# An antibody Fv against a Sulfitobacter cupin domain protein

The target was a cupin domain protein from Sulfitobacter sp. THAF37.

Target sequence: MVRRGARRTIGSNMAGLVEELLSPDLTDDFEVVHSTFQPHSRITDSVIRPTQEVGYLVSGQLEVEIEGTTHLLTPGDSFRVRGEAFRWANPFDTPAVAIWVIAPPVY

Starting Fv, with heavy (H:) and light (L:) chains each numbered sequentially: VH: EVQLVESGGGLIQPGGSLRLSCAASGLDFKYLTMSWVRQAPGKGLEWVSVIFSHMMIFYADSVKGRFTISRDNSKNTLYLQMNSLRAEDTAVYYCAREEGEEESWGQGTLVTVSS VL: DIQMTQSPSSLSASVGDRVTITCQASQDIYYNQNWYQQKPGKAPKLLIYDADELQTGVPSRFSGSGSGTDFTFTISSLQPEDIATYYCQQTLNIPFTFGQGTRLEIK

The predicted pose of the binder on its target:
């Protein structure tokens, strides 16, 4: 059981990404992460992870680039990343909130 | 209580390589954002590299392609592999960690690149 | 890259004085700005994060204000132990650039 006020923060909010672990720990074959993308934040380079990931946008808007193709996400949209080059940007004035399922956990 | 201790600095000729280590104690390292920041003698602070959770890694343009940040979460240790060193890389190198609103720095390790 | 310009580059003040240091970003960084203190021979120490939030354990005589491009760091009553160089940093986008520093001396 993980209550909202007792979530573990992952990393810092530098580059405007605030992440919290929804999973109780990292002992499962997957993890679930709550990500907040602050207004006007982005990453400068694509990242590649040896994972299967599904993201679901809860609120706000988010641009994602998957293997060079840019998609604008709105609430209710979901997307998949399977080792593809991935980059995100929130060029908007409101936070974007997403839930990620990532398998396996990589750190 | 969290302590960060850098090591591996020293005197090296241009073109050489060094590997810096930053040993952390008192916490589970994998949840942290870890950074390297350097300071040339008598100069200001310069951000060098960051490793976020989930293997997100970024570098300053001045070191990209020459430096590699990595970590070994089983040993609670951050590394900076520095290759093709130049005189302008001479600096005290600090490691820093962040978790949420908390930020800690190590004491620094001096790297001198000189003929 | 986002440039951070501090003013002044150095200053002298007496114990008990109000000290003000400013920092200007080359573009809007919203509240994504930190202040650091570096005493001679020591590592930097975070004092203020997110423009105006005091880090735990930092004396209340230190404060930060501002948003957007213009930021101010204030010591309400200068103490002898405040001899240091002070740095601003933007935390919105990589590279996380620092200002050039402000050297503070007593007298």
């Amino acid at each position: 059981m993980v209550r909202r006020g007792a979530r573990r923060t992952i990393g810092s909010n530098m580059a405007g990404l605030v992440e919290e672990l929804l999973s109780p720990d990292l002992t499962d074959d997957f993890e679930v992460v709550h990500s907040t993308f602050q207004p006007h934040s982005r990453i400068t380079d694509s990242v590649i992870r040896p994972t299967q990931e599904v993201g679901y946008l809860v609120s706000g808007q988010l641009e994602v680039e998957i293997e060079g193709t840019t998609h604008l996400l709105t609430p209710g949209d979901s997307f998949r990343v399977r080792g593809e080059a991935f980059r995100w940007a929130n060029p908007f004035d409101t936070p974007a909130v997403a839930i990620w399922v990532i398998a396996p956990p990589v750190y | 209580e969290v302590q960060l201790v850098e090591s591996g600095g020293g005197l090296i000729q241009p073109g050489g390589s060094l590997r810096l280590s930053c040993a952390a104690s008192g916490l589970d390292f994998k949840y942290l954002t870890m950074s390297w920041v350097r300071q040339a003698p008598g100069k200001g602070l310069e951000w060098v590299s960051v490793i976020f959770s989930h293997m997100m890694i970024f570098y300053a343009d001045s070191v990209k392609g020459r430096f590699t940040i990595s970590r070994d979460n089983s040993k609670n240790t951050l590394y900076l592999q520095m290759n093709s060193l130049r005189a302008e890389d001479t600096a005290v190198y600090y490691c820093a960690r962040e978790e949420g609103e908390e930020e800690s720095w190590g004491q620094g390790t001096l790297v001198t690149v000189s003929s | 890259d986002i440039q951070m310009t501090q003013s002044p580059s150095s200053l002298s003040a007496s114990v008990g004085d109000r000290v003000t240091i400013t920092c200007q970003a080359s573009q809007d960084i919203y509240y994504n700005q930190n202040w650091y203190q570096q005493k001679p021979g020591k590592a930097p120490k975070l004092l203020i994060y997110d423009a105006d939030e005091l880090q735990t354990g930092v004396p209340s005589r230190f404060s930060g204000s501002g948003s957007g491009t213009d930021f101010t760091f204030t010591i309400s009553s200068l103490q002898p132990e405040d001899i240091a160089t002070y740095y601003c940093q933007q935390t919105l986008n990589i590279p996380f650039t620092f200002g050039q520093g402000t050297r503070l001396e007593i007298k």

All structures and binding changes described here were predicted by computer, not measured in the lab.

## Contacts with the target's loops

The first design put glutamate in place of H:Gly100 and tyrosine in place of L:Leu92. Its complex was predicted to form far less readily than the starting one. The glycine had made a backbone hydrogen bond with target Gly11, while the leucine only grazed the target around Ala15 and His40. The model could not place the mutant reliably, so there were no new contacts to interpret. Either larger side chain might have crowded the interface.

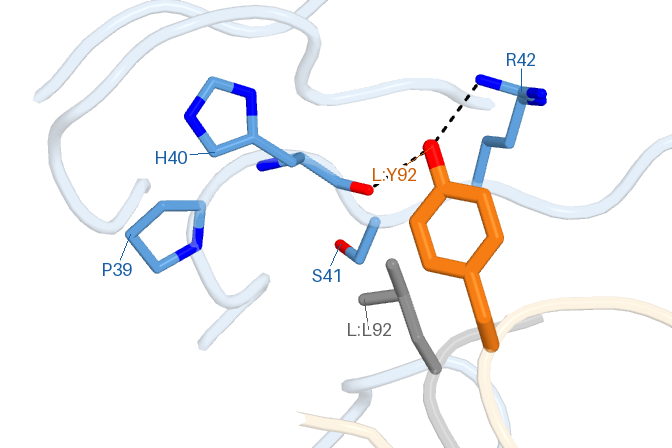
Tyrosine in place of L:Leu92 near target Pro39 to Arg42, with the old side chain gray, the new one orange and target residues blue. The close-ups each come from a single predicted structure, whose polar contacts are dashed; the description keeps to bonds found in a majority of the models.

With aspartate in place of H:Glu98 and tryptophan in place of L:Tyr30, estimated affinity stayed close to that of the starting Fv, still the best design so far. The shorter acid lay against target Ser12 and Met14 but lost the hydrogen bond to Ser12. Tryptophan traded a hydrogen bond to target His40 for packing against Pro39 as well as His40. H:Gly100 also lost its backbone bond, suggesting that these hydrogen bonds were dispensable while the packing remained.

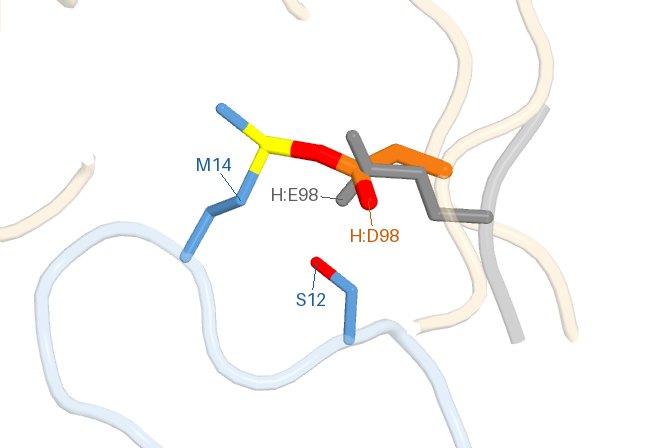
Aspartate in place of H:Glu98, with target Ser12 and Met14.

Alanine in place of H:Met55, with glycine in place of L:Asp50, brought essentially no change in predicted binding. Alanine still touched target Val106 but no longer reached Pro50, and glycine gave up only a marginal contact with target Asn13. Neither original side chain seemed essential.

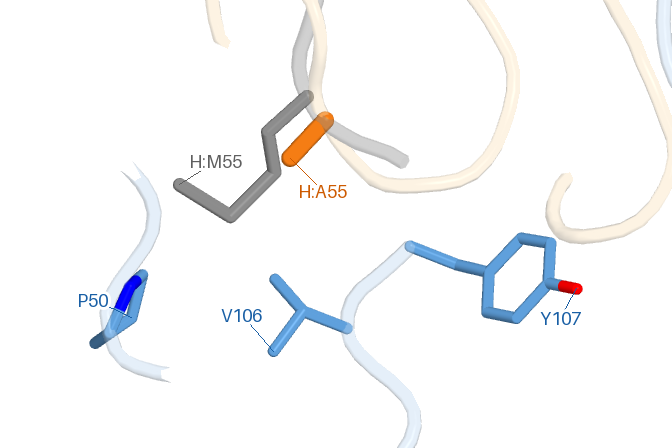
Alanine in place of H:Met55, with target Pro50, Val106 and Tyr107.

With leucine in place of L:Tyr30 and proline in place of L:Leu92, the complex was expected to form less readily. Leucine, like tryptophan before it, rested on target Pro39 and His40 without a hydrogen bond, and proline settled against target Ser41. These contacts did not explain the decline, though proline may have constrained its loop unfavorably.

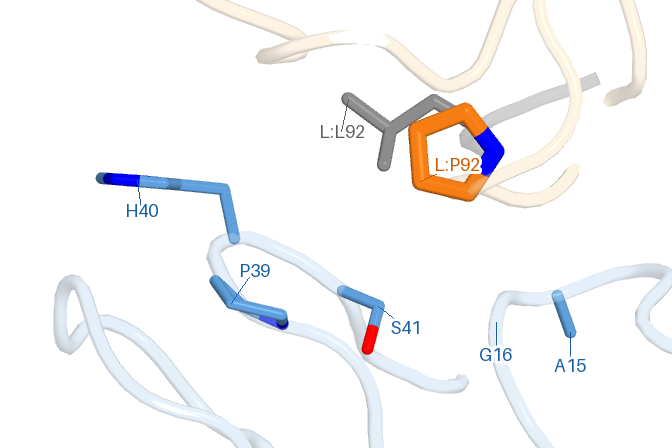
Proline in place of L:Leu92, with target Ala15, Gly16 and Pro39 to Ser41.

Threonine in place of H:Met55, with lysine in place of L:Tyr31, gave a far lower estimated affinity. Threonine lay against target Arg49 instead of Pro50 and Val106, and neighboring H:His54 lost its hydrogen bond to target Glu31 and its packing there and on Arg49. Since alanine had been tolerated, threonine's branched shape was a likelier problem than the loss of methionine. The lysine, like the tyrosine it replaced, made no lasting contact, but it could not be ruled out.

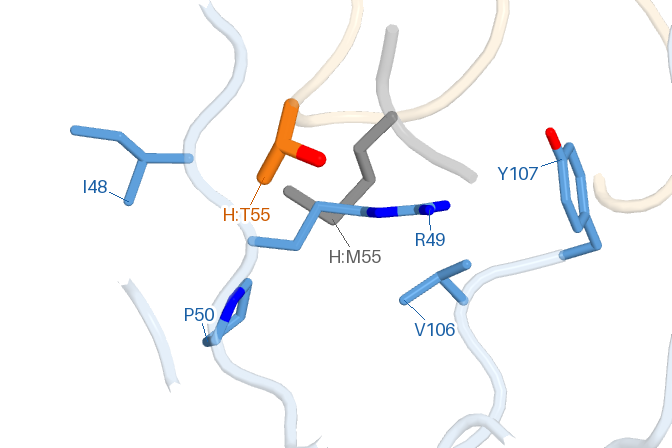
Threonine in place of H:Met55, with target Ile48 to Pro50, Val106 and Tyr107.

## The heavy chain's aromatic residues

Asparagine in place of H:Phe29 decreased predicted binding. Neither residue touched the target consistently, yet H:Ser53 and H:His54 both lost hold of target Tyr107. A phenylalanine here usually anchors the first heavy-chain loop in the antibody's core, so a polar replacement may have unsettled the neighboring loops.

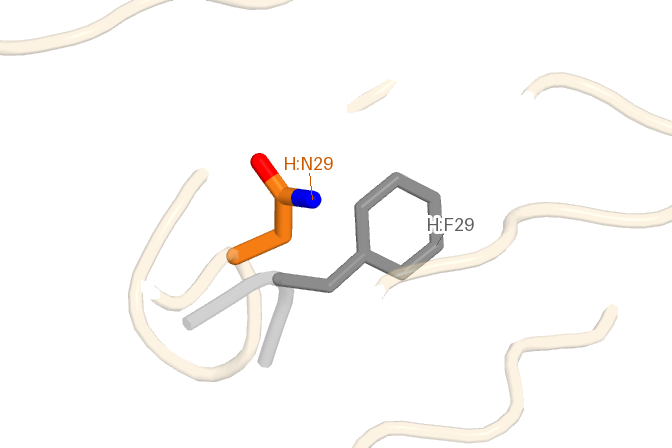
Asparagine in place of H:Phe29, with no target residue near enough to draw.

With histidine in place of H:Phe58, the complex was predicted to form far less readily. Phenylalanine had covered target Ile43, Asp45 and Val47, whereas the mutant yielded no dependable bound structure. A smaller, polar ring was probably a poor partner for the isoleucine and valine.

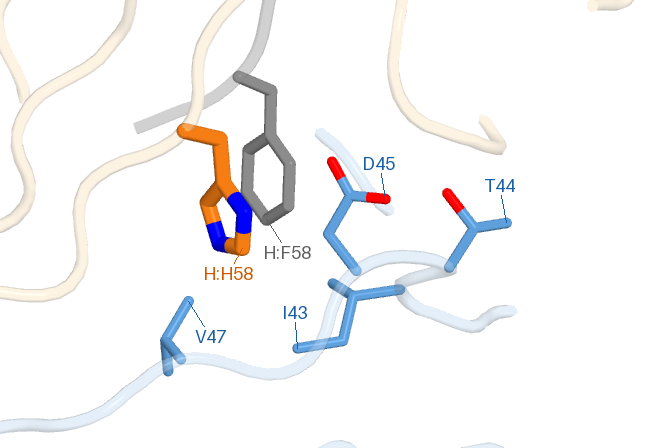
Histidine in place of H:Phe58, with target Ile43 to Asp45 and Val47.

Methionine in place of H:Phe58 gave a lower estimated affinity than the best design so far. It kept target Ile43 and reached Ala15 but left Asp45 and Val47, while H:Tyr31 lost its backbone bond to target Gly11. The penalty was milder than with histidine, suggesting that this patch needed hydrophobicity and was better covered by a broad, flat ring.

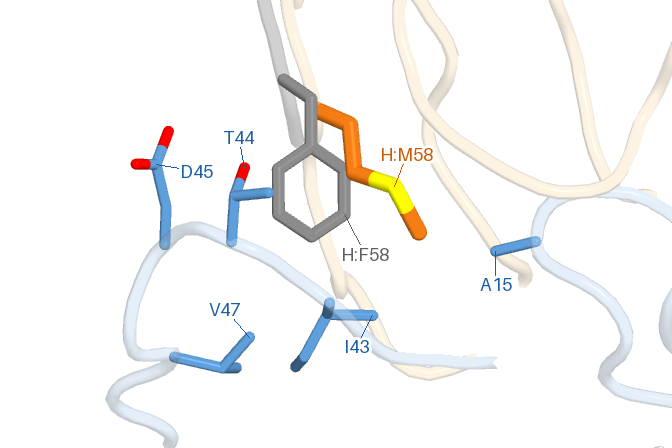
Methionine in place of H:Phe58, with target Ala15, Ile43 to Asp45 and Val47.

Asparagines in place of both H:Tyr31 and L:Tyr30 left predicted binding about unchanged. The heavy-chain mutation gave up packing on target Arg8 and Leu26 and the backbone bond to Gly11. The light-chain asparagine exchanged target His40 for hydrogen bonds to Gln38 and the Pro39 backbone, and its neighbors also engaged Gln38 and His40. Gains on one chain may have offset losses on the other.

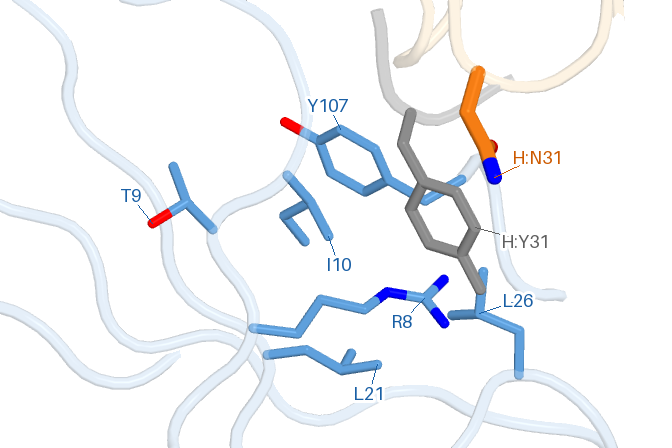
Asparagine in place of H:Tyr31, with target Arg8 to Ile10, Leu21, Leu26 and Tyr107.

## The pocket around target Glu31

With alanine in place of H:His54, the complex was expected to form less readily. Histidine had sat among target Ile10, Glu31, Arg49, Ile102 and Tyr107, hydrogen bonding to Glu31 and Tyr107. Alanine kept only the backbone bond to Arg49, presumably leaving the pocket underfilled.

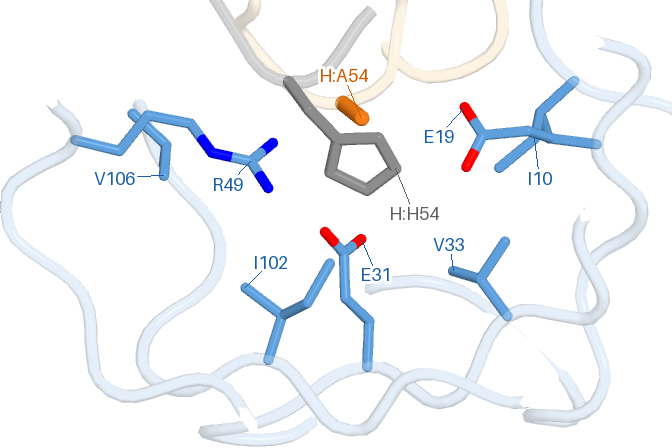
Alanine in place of H:His54, with target residues including Ile10, Glu31, Arg49 and Ile102.

Tyrosines in place of both H:His54 and L:Asn32 raised the estimated affinity, and this became the best design so far. H:Tyr54 kept the bonds to target Glu31 and Arg49 and, though it left Tyr107, extended its packing to Val33. A longer ring with a polar tip plausibly suited a hydrophobic pocket containing an acid. L:Tyr32 lay against target Gln38 and bonded to the Pro39 backbone, where asparagine had made no lasting contact. Either mutation, or both, could have supplied the gain.

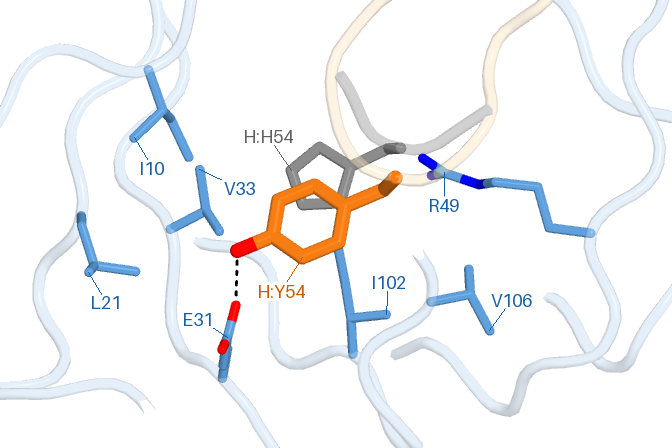
Tyrosine in place of H:His54, with target residues including Ile10, Glu31, Val33, Arg49 and Ile102.

## The light chain beside target His40 and Arg42

Added to that design, histidine in place of L:Tyr31 and tyrosine in place of L:Asn93 increased predicted binding, and both were carried forward. Histidine lost the faint contacts that L:Tyr31 had by then made with target Gln38 and Pro39. Asparagine had only brushed target Arg42, but L:Tyr93 packed against it and hydrogen bonded to the His40 backbone. Aromatic rings pair well with arginine, making this tyrosine the likelier contributor, although it was not tested alone.

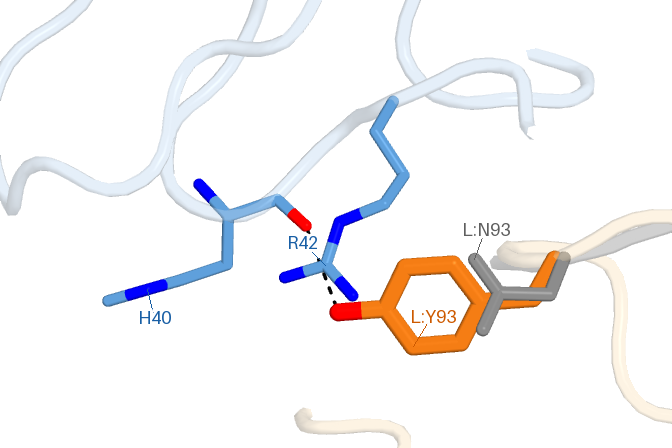
Tyrosine in place of L:Asn93, with target His40 and Arg42.

## The surface around target Arg49, Ile10 and Met14

With serine in place of H:Met56, the complex was predicted to form about as readily as with the best design so far, so methionine stayed. Packing on target Val47 gave way to a hydrogen bond with Arg49, apparently an even exchange.

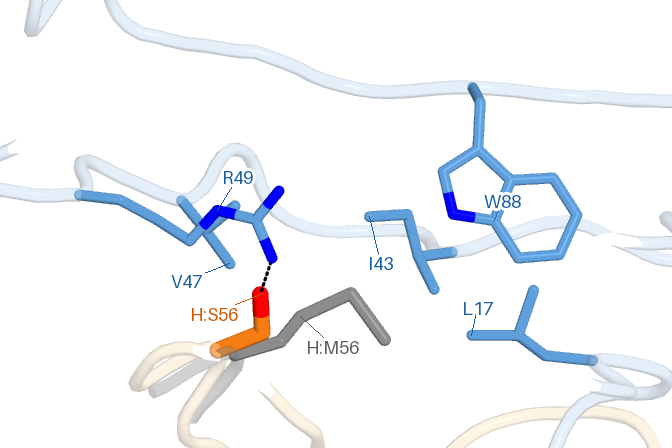
Serine in place of H:Met56, with target Leu17, Ile43, Val47, Arg49 and Trp88.

Proline in place of H:Ser53 raised the estimated affinity and was kept. Serine had been hydrogen bonding to target Glu19, whereas proline fitted against Ile10 and Gly11. H:Tyr54 also gained contact with target Tyr107, and H:Asp28 with Arg8. As the only mutation, proline could take the credit, perhaps because it added nonpolar contact and stiffened the loop carrying H:Tyr54.

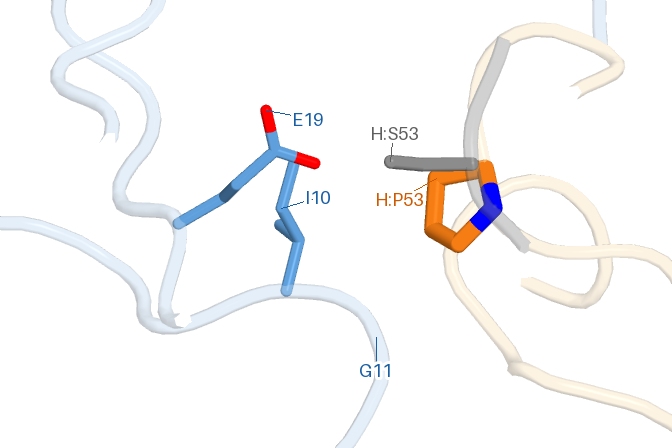
Proline in place of H:Ser53, with target Ile10, Gly11 and Glu19.

Tryptophan in place of H:Tyr31, with phenylalanine in place of H:Tyr54, made no appreciable difference to predicted binding and was not retained. By this stage both tyrosines hydrogen bonded to target Glu31, and both replacements lost that bond. Tryptophan still covered target Ile10, Leu26 and Tyr107, and phenylalanine still lay among Ile10, Val33 and Ile102. Ring packing therefore seemed to matter more than the hydroxyl groups.

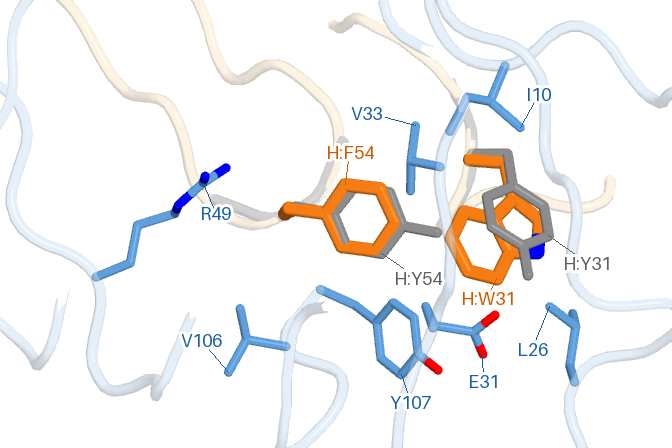
Phenylalanine in place of H:Tyr54 and tryptophan in place of H:Tyr31, with target residues including Ile10, Leu26, Glu31 and Val33.

With methionine in place of H:Tyr31 and glutamine in place of L:Phe96, the complex was expected to form far less readily. Methionine kept target Ile10, Leu26 and the Gly11 backbone bond but lost Tyr107 and Glu31. Glutamine touched target Met14 but no longer Ala15, and H:Glu98 slipped off Met14. Because the heavy-chain position had tolerated other residues, a polar amide against this nonpolar patch was the likelier cause, though the mutations were not separated.

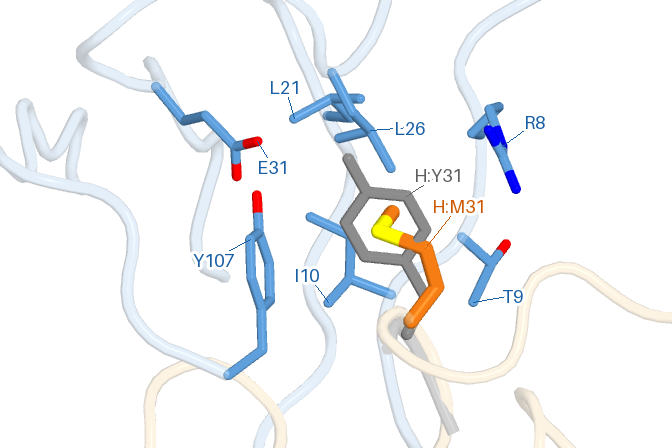
Methionine in place of H:Tyr31, with target Arg8 to Ile10, Leu21, Leu26, Glu31 and Tyr107.

## The whole interface

The best design overall carried H:Pro53, H:Tyr54, L:His31, L:Tyr32 and L:Tyr93. Its interface was modelled with confidence, and it was predicted to bind far better than the starting Fv.

Final sequence: VH: EVQLVESGGGLIQPGGSLRLSCAASGLDFKYLTMSWVRQAPGKGLEWVSVIFPYMMIFYADSVKGRFTISRDNSKNTLYLQMNSLRAEDTAVYYCAREEGEEESWGQGTLVTVSS VL: DIQMTQSPSSLSASVGDRVTITCQASQDIYHYQNWYQQKPGKAPKLLIYDADELQTGVPSRFSGSGSGTDFTFTISSLQPEDIATYYCQQTLYIPFTFGQGTRLEIK

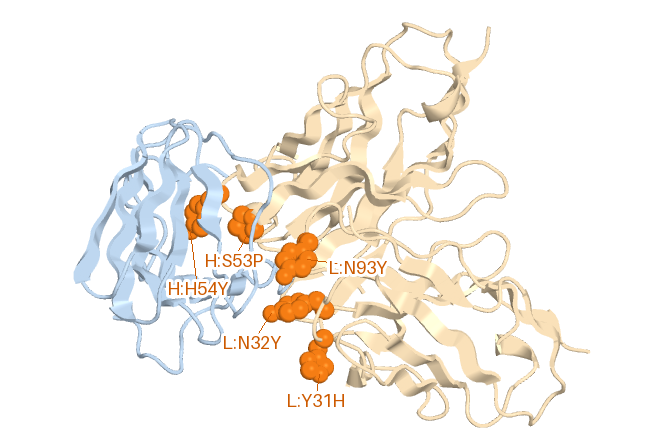
The final complex, with the target pale blue, the binder pale orange and the side chains that differ from the start as orange spheres.

The predictions favored a large aromatic residue at H:54 in the pocket formed by target Ile10, Glu31, Val33 and Ile102, with proline beside it at H:53. They favored phenylalanine at H:58 over target Ile43 and Val47, and phenylalanine at H:29 as a likely internal support. On evidence from paired mutations, they also favored phenylalanine at L:96 against target Met14 and Ala15, tyrosine at L:93 against Arg42, and tyrosine at L:32, which finally rested on Gly16.

H:31, H:56, H:98 and L:30 appeared more forgiving, and individual hydrogen bonds were often expendable. The predictions argued against emptying the H:54 pocket or putting polar residues at H:29, H:58 and probably L:96. Glutamate at H:100, threonine at H:55, lysine at L:31, and tyrosine or proline at L:92 also called for caution, although each was tried only alongside another mutation.